The starting design is an 82-residue helical minibinder that lies across several helices of its target, the flagellar export chaperone FliS from Oscillospiraceae. All structures and outcomes here come from a structure prediction model rather than from measurement, and real binding may differ.

Target sequence: MNPYQKYMQQSVTTMTPGQLLIALYDKAITEINKAIIFIEEKDIPRAHNSIMRVSDIVDALDAHLKVKYEISDNLAALYQYFRERLVQANVKKDPEILKEILPMITDLRDAFFEANKLVK

Starting binder: MSREERERELRERFREFLEGDDGDPSSSSRALAALLEAFEFFAPDDDEELRRLQEDVIRESVERLLPSIPRRDGFRRARAAQ

Predicted structure:
């Protein structure tokens, strides 16, 4: 384990629930960017793994946020769209699909980041 | 197992997911969902006004993004009818 990974371990131990949520979004964004690069390099196994990690995060967010907010139906619709696009990106190895959803996921991340600032 | 030990174990699983480059996606998804539910349980939902303010911020993004997906109106109409 390198010193950078050790630092990340300490950060997770003190994160609030809102910070953990943002960390999941940031991981998804990182994995999408990695998947785009892997597809362009024709590293199909690594592209697959990165896309599946994003799908895992979307599934977890959908399951968690579905019951928390009154706008949950609209969020579920967005997450379902992301899941469908991720499946297509993985089947077609099409980086343009990933580039389409990346700014959408980033926008949601930024919204939750701003919402979490309201928590003391 | 104490509450502190359970929380420490859950945070360790979360850390493993965040640091992982190559793992079992299905196992990770279940662990993440359970972790998020556990943290909501430890932070009881007793401030309805704060929740509404947070939802308003999130709604702006959702309403901006929702027109970009193909089934927005049909999806909402079908659920509202139930």
């Amino acid at each position: 384990m390198n010193p950078y990974q050790k630092y990340m371990q300490q950060s997770v131990t003190t994160m609030t629930p809102g910070q953990l949520l943002i960390a999941l979004y940031d991981k998804a964004i990182t994995e999408i960017n990695k998947a785009i690069i892997f597809i362009e390099e024709k590293d199909i196994p690594r592209a697959h793994n990165s896309i599946m990690r994003v799908s895992d995060i979307v599934d977890a967010l959908d399951a968690h946020l579905k019951v928390k907010y009154e706008i949950s139906d609209n969020l579920a619709a967005l997450y379902q769209y992301f899941r469908e696009r991720l499946v297509q990106a993985n089947v077609k190895k099409d980086p343009e699909i990933l580039k389409e959803i990346l700014p959408m996921i980033t926008d949601l991340r930024d919204a939750f980041f701003e919402a979490n600032k309201l928590v003391k | 197992m104490s509450r502190e030990e359970r929380e420490r174990e859950l945070r360790e699983r979360f850390r493993e997911f965040l640091e992982g480059d190559d793992g079992d996606p299905s196992s990770s998804s279940r662990a993440l969902a359970a972790l998020l539910e556990a943290f909501e349980f430890f932070a009881p939902d007793d401030d309805e006004e704060l929740r509404r303010l947070q939802e308003d911020v999130i709604r702006e993004s959702v309403e901006r993004l929702l027109p970009s997906i193909p089934r927005r109106d049909g999806f909402r109409r079908a659920r509202a009818a139930q």

The binder's first two helices and the following loop bring Phe14, Phe17, Leu32, Leu36 and Phe39 against a nonpolar patch that includes target Leu20, Leu24, Ile57 and Ala60. Its third helix lays Ile58, Val62, Leu65 and Leu66 along a second patch, around target Ile71, Leu75, Leu78 and Phe112. Each mutant is made from the running best, initially this design, and compared with it.

The first mutant, D56A in the third helix, underperforms in silico. Binder Asp56 has no steady partner, and the alanine only grazes target Ala115. Yet the pose shifts, and binder Leu50 leaves target Leu118 and Val119. A residue outside the interface can apparently affect how the binder sits. The starting design is kept.

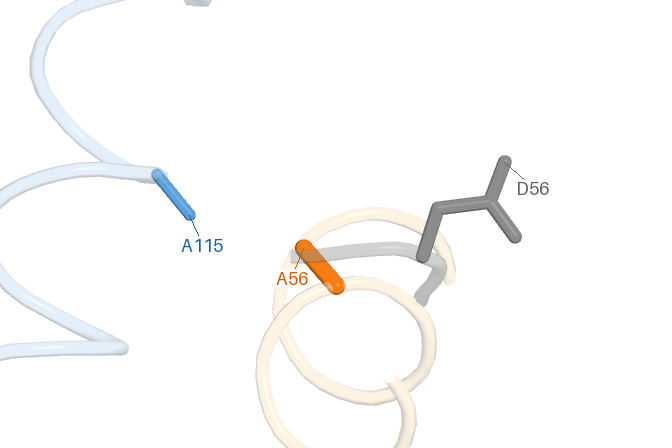
D56A beside target Ala115, with the old side chain in gray, the new one in orange and the target in blue. Here and below, any dashes link polar atoms that lie close in one sampled model; only those that persist from model to model count as bonds in the text.

With F14R and E55R together, the modelled interface deteriorates sharply, and the binder can no longer be placed reliably. Before the change, binder Phe14 rests against target Val12, Leu20 and Leu24, while Glu55 lies along target Tyr69, Glu70 and Ile71. Burying a charge among the leucines is a plausible cause, but the two effects cannot be separated. Neither substitution is kept.

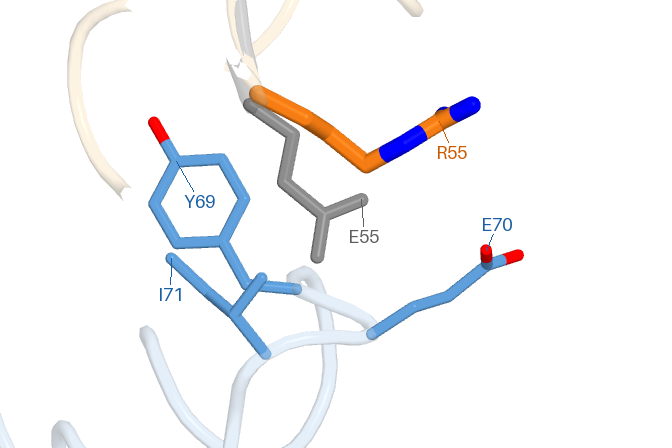
E55R with target Tyr69, Glu70 and Ile71.

E37S, in the second helix, is predicted to bind more tightly. The glutamate only brushes target His64 and the serine makes no lasting contact, so the benefit is probably indirect. In the following loop, binder Glu40 now meets target Lys66, and binder Phe42 meets target Tyr69. This mutant becomes the running best.

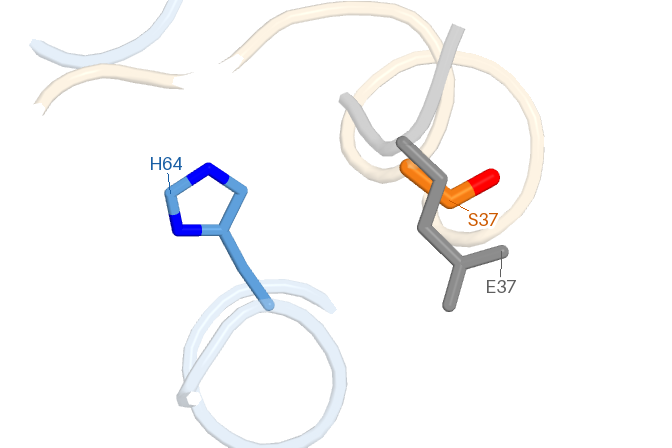
E37S near target His64.

The pair F41D and L50F underperforms in silico and is dropped. Binder Phe41 reaches from its loop to target Gly18, Leu21, Phe112, Ala115 and Asn116, and aspartate holds none of these contacts. Binder position 50 touches target Leu118 with either side chain. The likelier cause is therefore the exchange of an aromatic ring for a small charged group in a mostly nonpolar pocket.

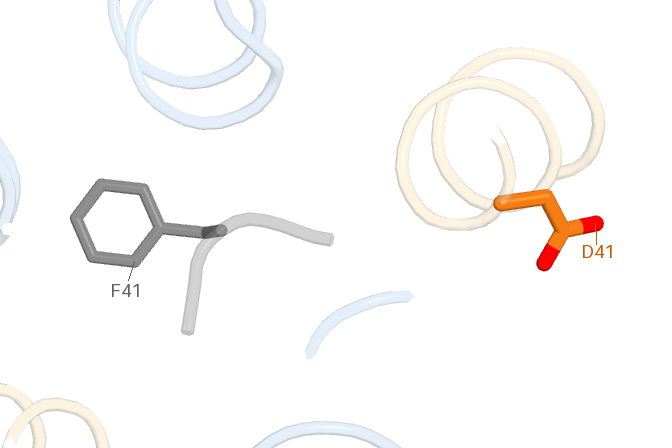
F41D, with the old binder overlaid on the new pose and no target residue near enough to draw.

Combining D45Y with R64A gives weaker predicted binding. Each substitution removes a salt bridge, from binder Asp45 in the loop to target Lys68, and from binder Arg64 in the third helix to target Asp107. Neither replacement finds a steady partner. These charge pairs seem useful, although their separate worth is unknown, and the running best stands.

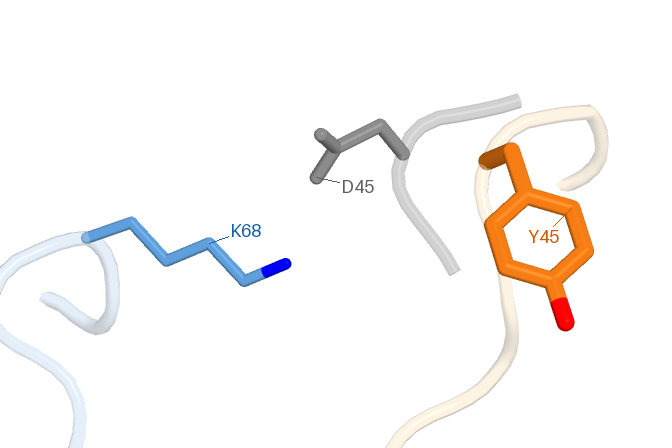
D45Y with target Lys68.

E55Q with S61A leaves predicted binding about the same. Glutamine removes a negative charge close to target Glu70 and still hydrogen-bonds to the target backbone there, whereas alanine gives up the hydrogen bond from binder Ser61 to target Asp107. A gain may cancel a loss, or both may be unimportant. The pair is not carried forward.

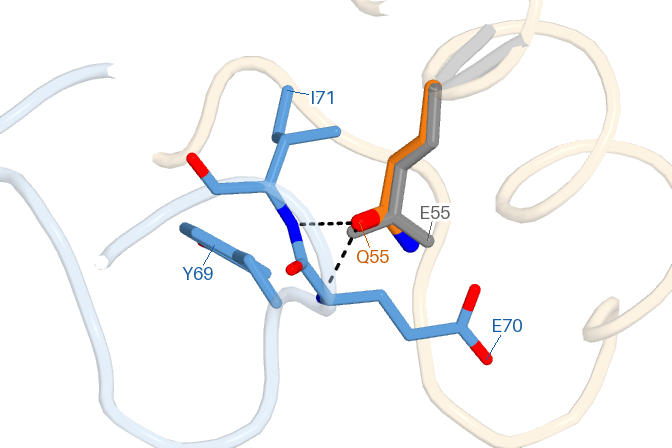
E55Q alongside target Tyr69, Glu70 and Ile71.

D21E, in the loop after the first helix, performs on a par with the running best in silico. The aspartate skims target Asn49 and Arg53, and the glutamate hydrogen-bonds to that arginine through its own backbone. Such a bond does not use the longer side chain, which may be why the extra length brings little. The binder keeps Asp21.

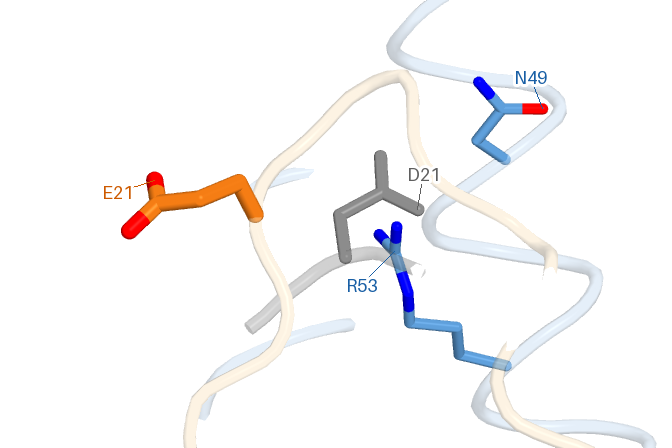
D21E near target Asn49 and Arg53.

After L36A, in the second helix, the modelled interface is about as good as before. The leucine contacts target Leu24, Ala60 and His64, while alanine reaches only Ala60. Although the leucine looks well embedded, its full bulk appears dispensable. With nothing gained, it stays in the running best.

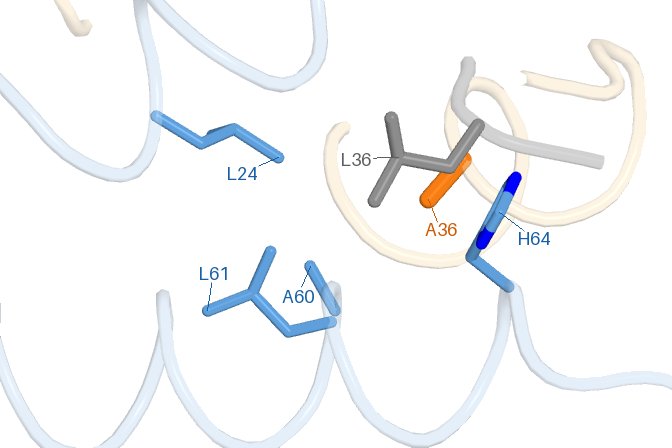
L36A among target Leu24, Ala60, Leu61 and His64.

The mutant carrying G23T and A38L outperforms in silico. Binder Gly23 has no steady contact, but the threonine's backbone hydrogen-bonds to target Asn49. Its neighbour Asp22 gains a salt bridge to target Lys34 and a contact with target Phe38, despite approaching the like charge of target Glu31. Binder position 38 has no regular partner either way. Replacing a flexible glycine may settle the loop, though neither substitution is tested alone. Both are carried forward.

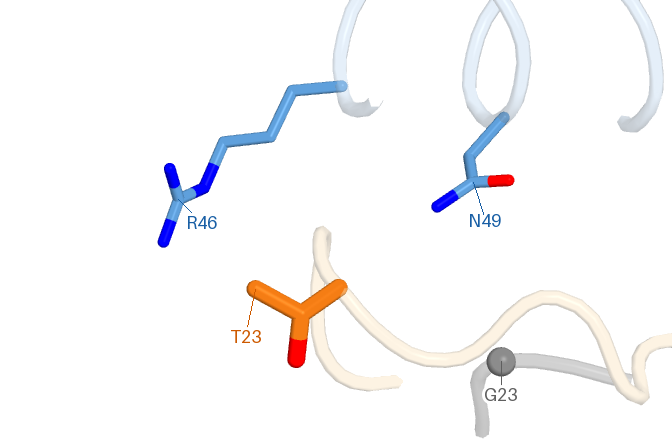
G23T with target Arg46 and Asn49, the old binder overlaid on the new pose.

With R30A, in the second helix, the modelled interface improves. Neither arginine nor alanine holds a contact here, and the only gain is between binder Arg15 and target Met8. The contacts do not explain the result well. R30A joins the running best.

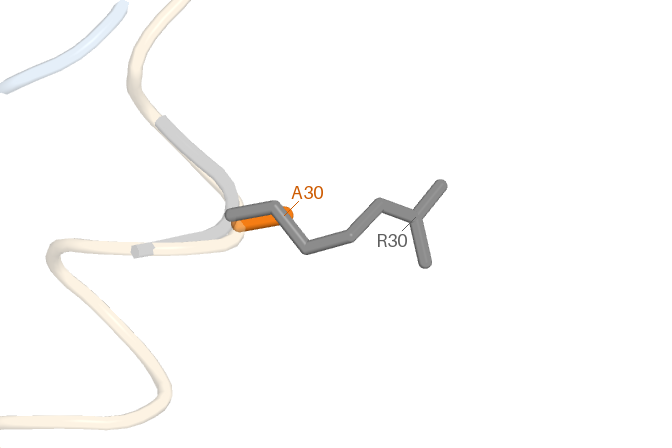
R30A, with no target residue close enough to show.

A33I together with R76L is predicted to bind more tightly. Binder Ala33 touches target Ala60, and the larger isoleucine extends to target Ala63, covering more nonpolar surface. In the fourth helix, binder Leu76 gives up the arginine's hydrogen bond to target Asn74. Elsewhere, binder Glu40 gains a salt bridge to target Lys68. Added packing is a reasonable explanation, but the credit belongs to the pair, and both are adopted.

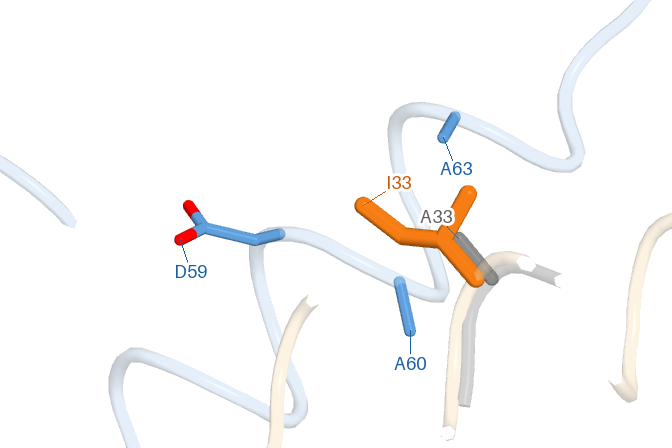
A33I facing target Asp59, Ala60 and Ala63.

L36E with F42L underperforms by a wide margin in silico and is discarded. Binder Glu36 loses the leucine's contacts with target Leu24, Ala60 and His64, and merely brushes Ala63. Binder Leu42 abandons the phenylalanine's site on target Tyr69, Ile71 and Phe112. Since alanine is tolerated at position 36, any harm there probably comes from placing a charge against nonpolar surface.

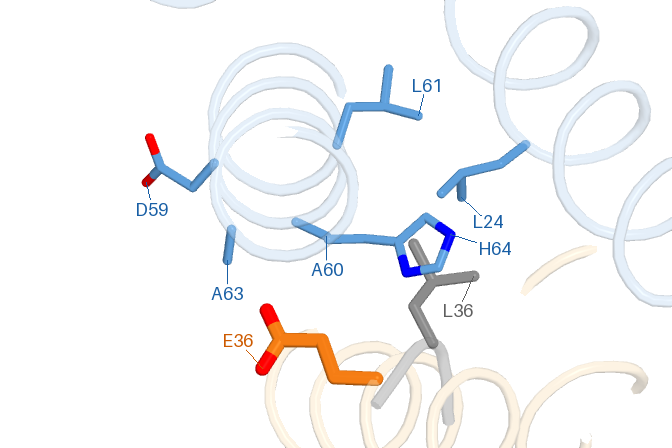
L36E amid target Leu24, Ala60, Ala63 and His64.

The combination of I33R and E55V makes no appreciable difference to predicted binding. Binder Arg33 still contacts target Ala60 and Ala63, presumably through the hydrocarbon part of its side chain. Binder Val55 stays against target Glu70 and Ile71, but loses target Tyr69 and the hydrogen bond to the target backbone. Both positions seem to accept varied chemistry. The running best is unchanged.

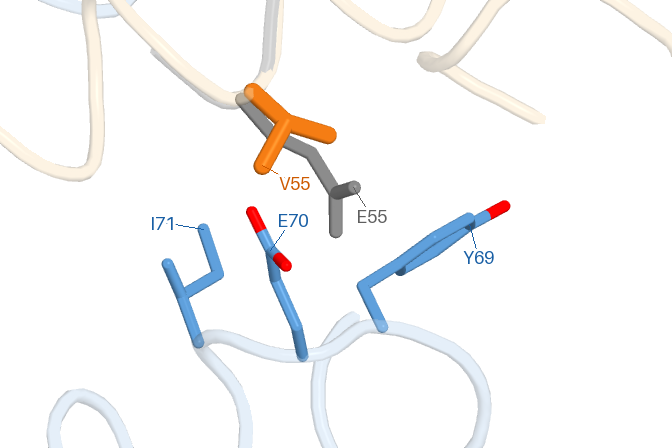
E55V next to target Tyr69, Glu70 and Ile71.

Introducing A31D and F39P yields a mutant predicted to bind far more weakly. Binder position 31 has no steady contact before or after. Binder Phe39 covers target Pro17 and Leu20, and proline loses both while also restricting the loop's backbone. That could account for the decline, though aspartate may also unsettle the second helix. Both substitutions are set aside.

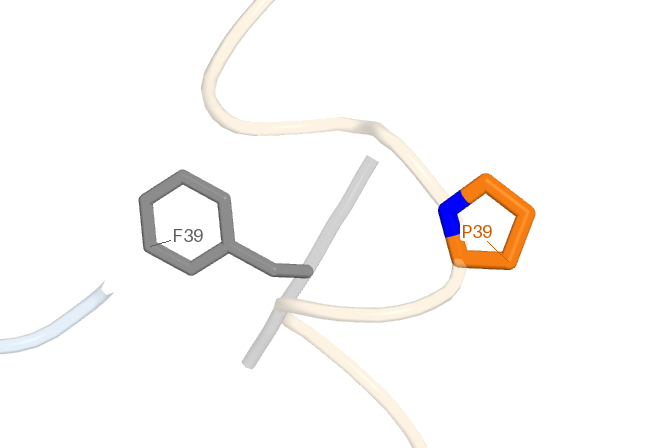
F39P, with the old binder superimposed on the new pose and no target residue within drawing range.

When R15Q accompanies L36E, the modelled interface deteriorates greatly. Binder Gln15 keeps the arginine's contact with target Val12 and adds a hydrogen bond to the backbone of target Gln9. Binder Glu36 lies against target Ala63 and His64, having left Leu24 and Ala60. L36E now features in two large declines with different partners, which strengthens the case against a negative charge here. The mutant is rejected.

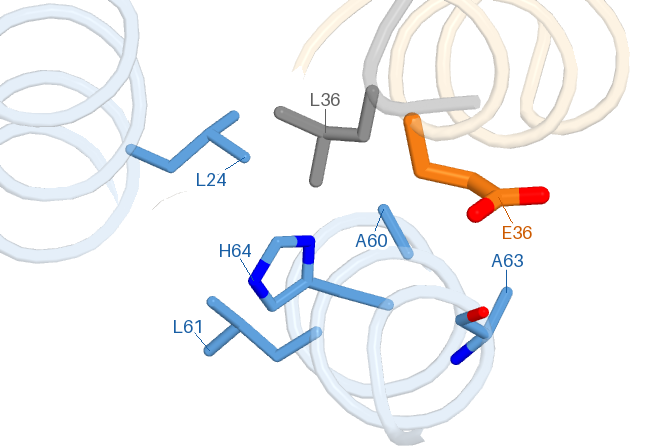
L36E with target Leu24, Ala60, Leu61, Ala63 and His64.

A34G paired with F42L underperforms in silico and is not kept. Binder Leu42 retains target Tyr69 but loses Ile71 and Phe112, suggesting that the aromatic ring spans this site better. Binder position 34 makes no lasting contact in either form, although glycine could contribute by loosening the second helix.

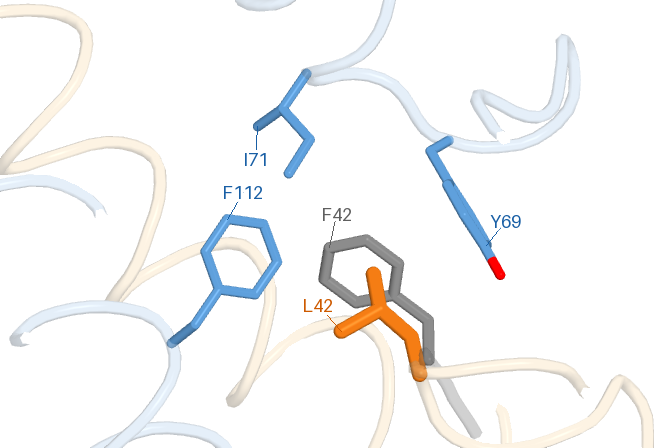
F42L beside target Tyr69, Ile71 and Phe112.

The best design overall carries G23T, R30A, A33I, E37S, A38L and R76L. It far outperforms the starting design in silico, and its interface is predicted with confidence.

Final binder: MSREERERELRERFREFLEGDDTDPSSSSAALIALLSLFEFFAPDDDEELRRLQEDVIRESVERLLPSIPRRDGFLRARAAQ

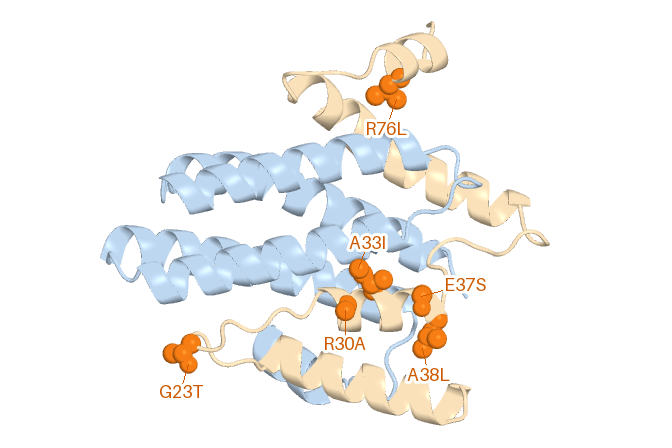
The whole final complex, with the target in pale blue, the binder in pale orange and the side chains that differ from the start as orange spheres.

Against this FliS, the predictions favor a binder that covers both nonpolar patches. Binder Phe14, Leu32, Ile33 and Leu36 occupy the surface around target Leu24 and Ala60, while binder Ile58, Val62, Leu65 and Leu66 line the one around target Leu75 and Leu78, a role inferred for this second group from contacts alone. In the loop between them, aromatic rings appear preferred at binder positions 39, 41 and 42, although each is replaced only alongside another substitution.

Around this core, the predictions favor complementary charges, with binder Asp22 facing target Lys34, binder Glu40 and Asp45 facing target Lys68, and binder Arg64 facing target Asp107. Small uncharged residues do better than the original charged ones at binder positions 30 and 37. Position 33 accepts isoleucine or arginine, position 36 leucine or alanine, and position 55 glutamate, glutamine or valine. The changes to avoid in the binder are a negative charge at 36, arginines at 14 and 55 together, alanine at 56, joint removal of the salt bridges at 45 and 64, and loss of the loop's phenylalanines.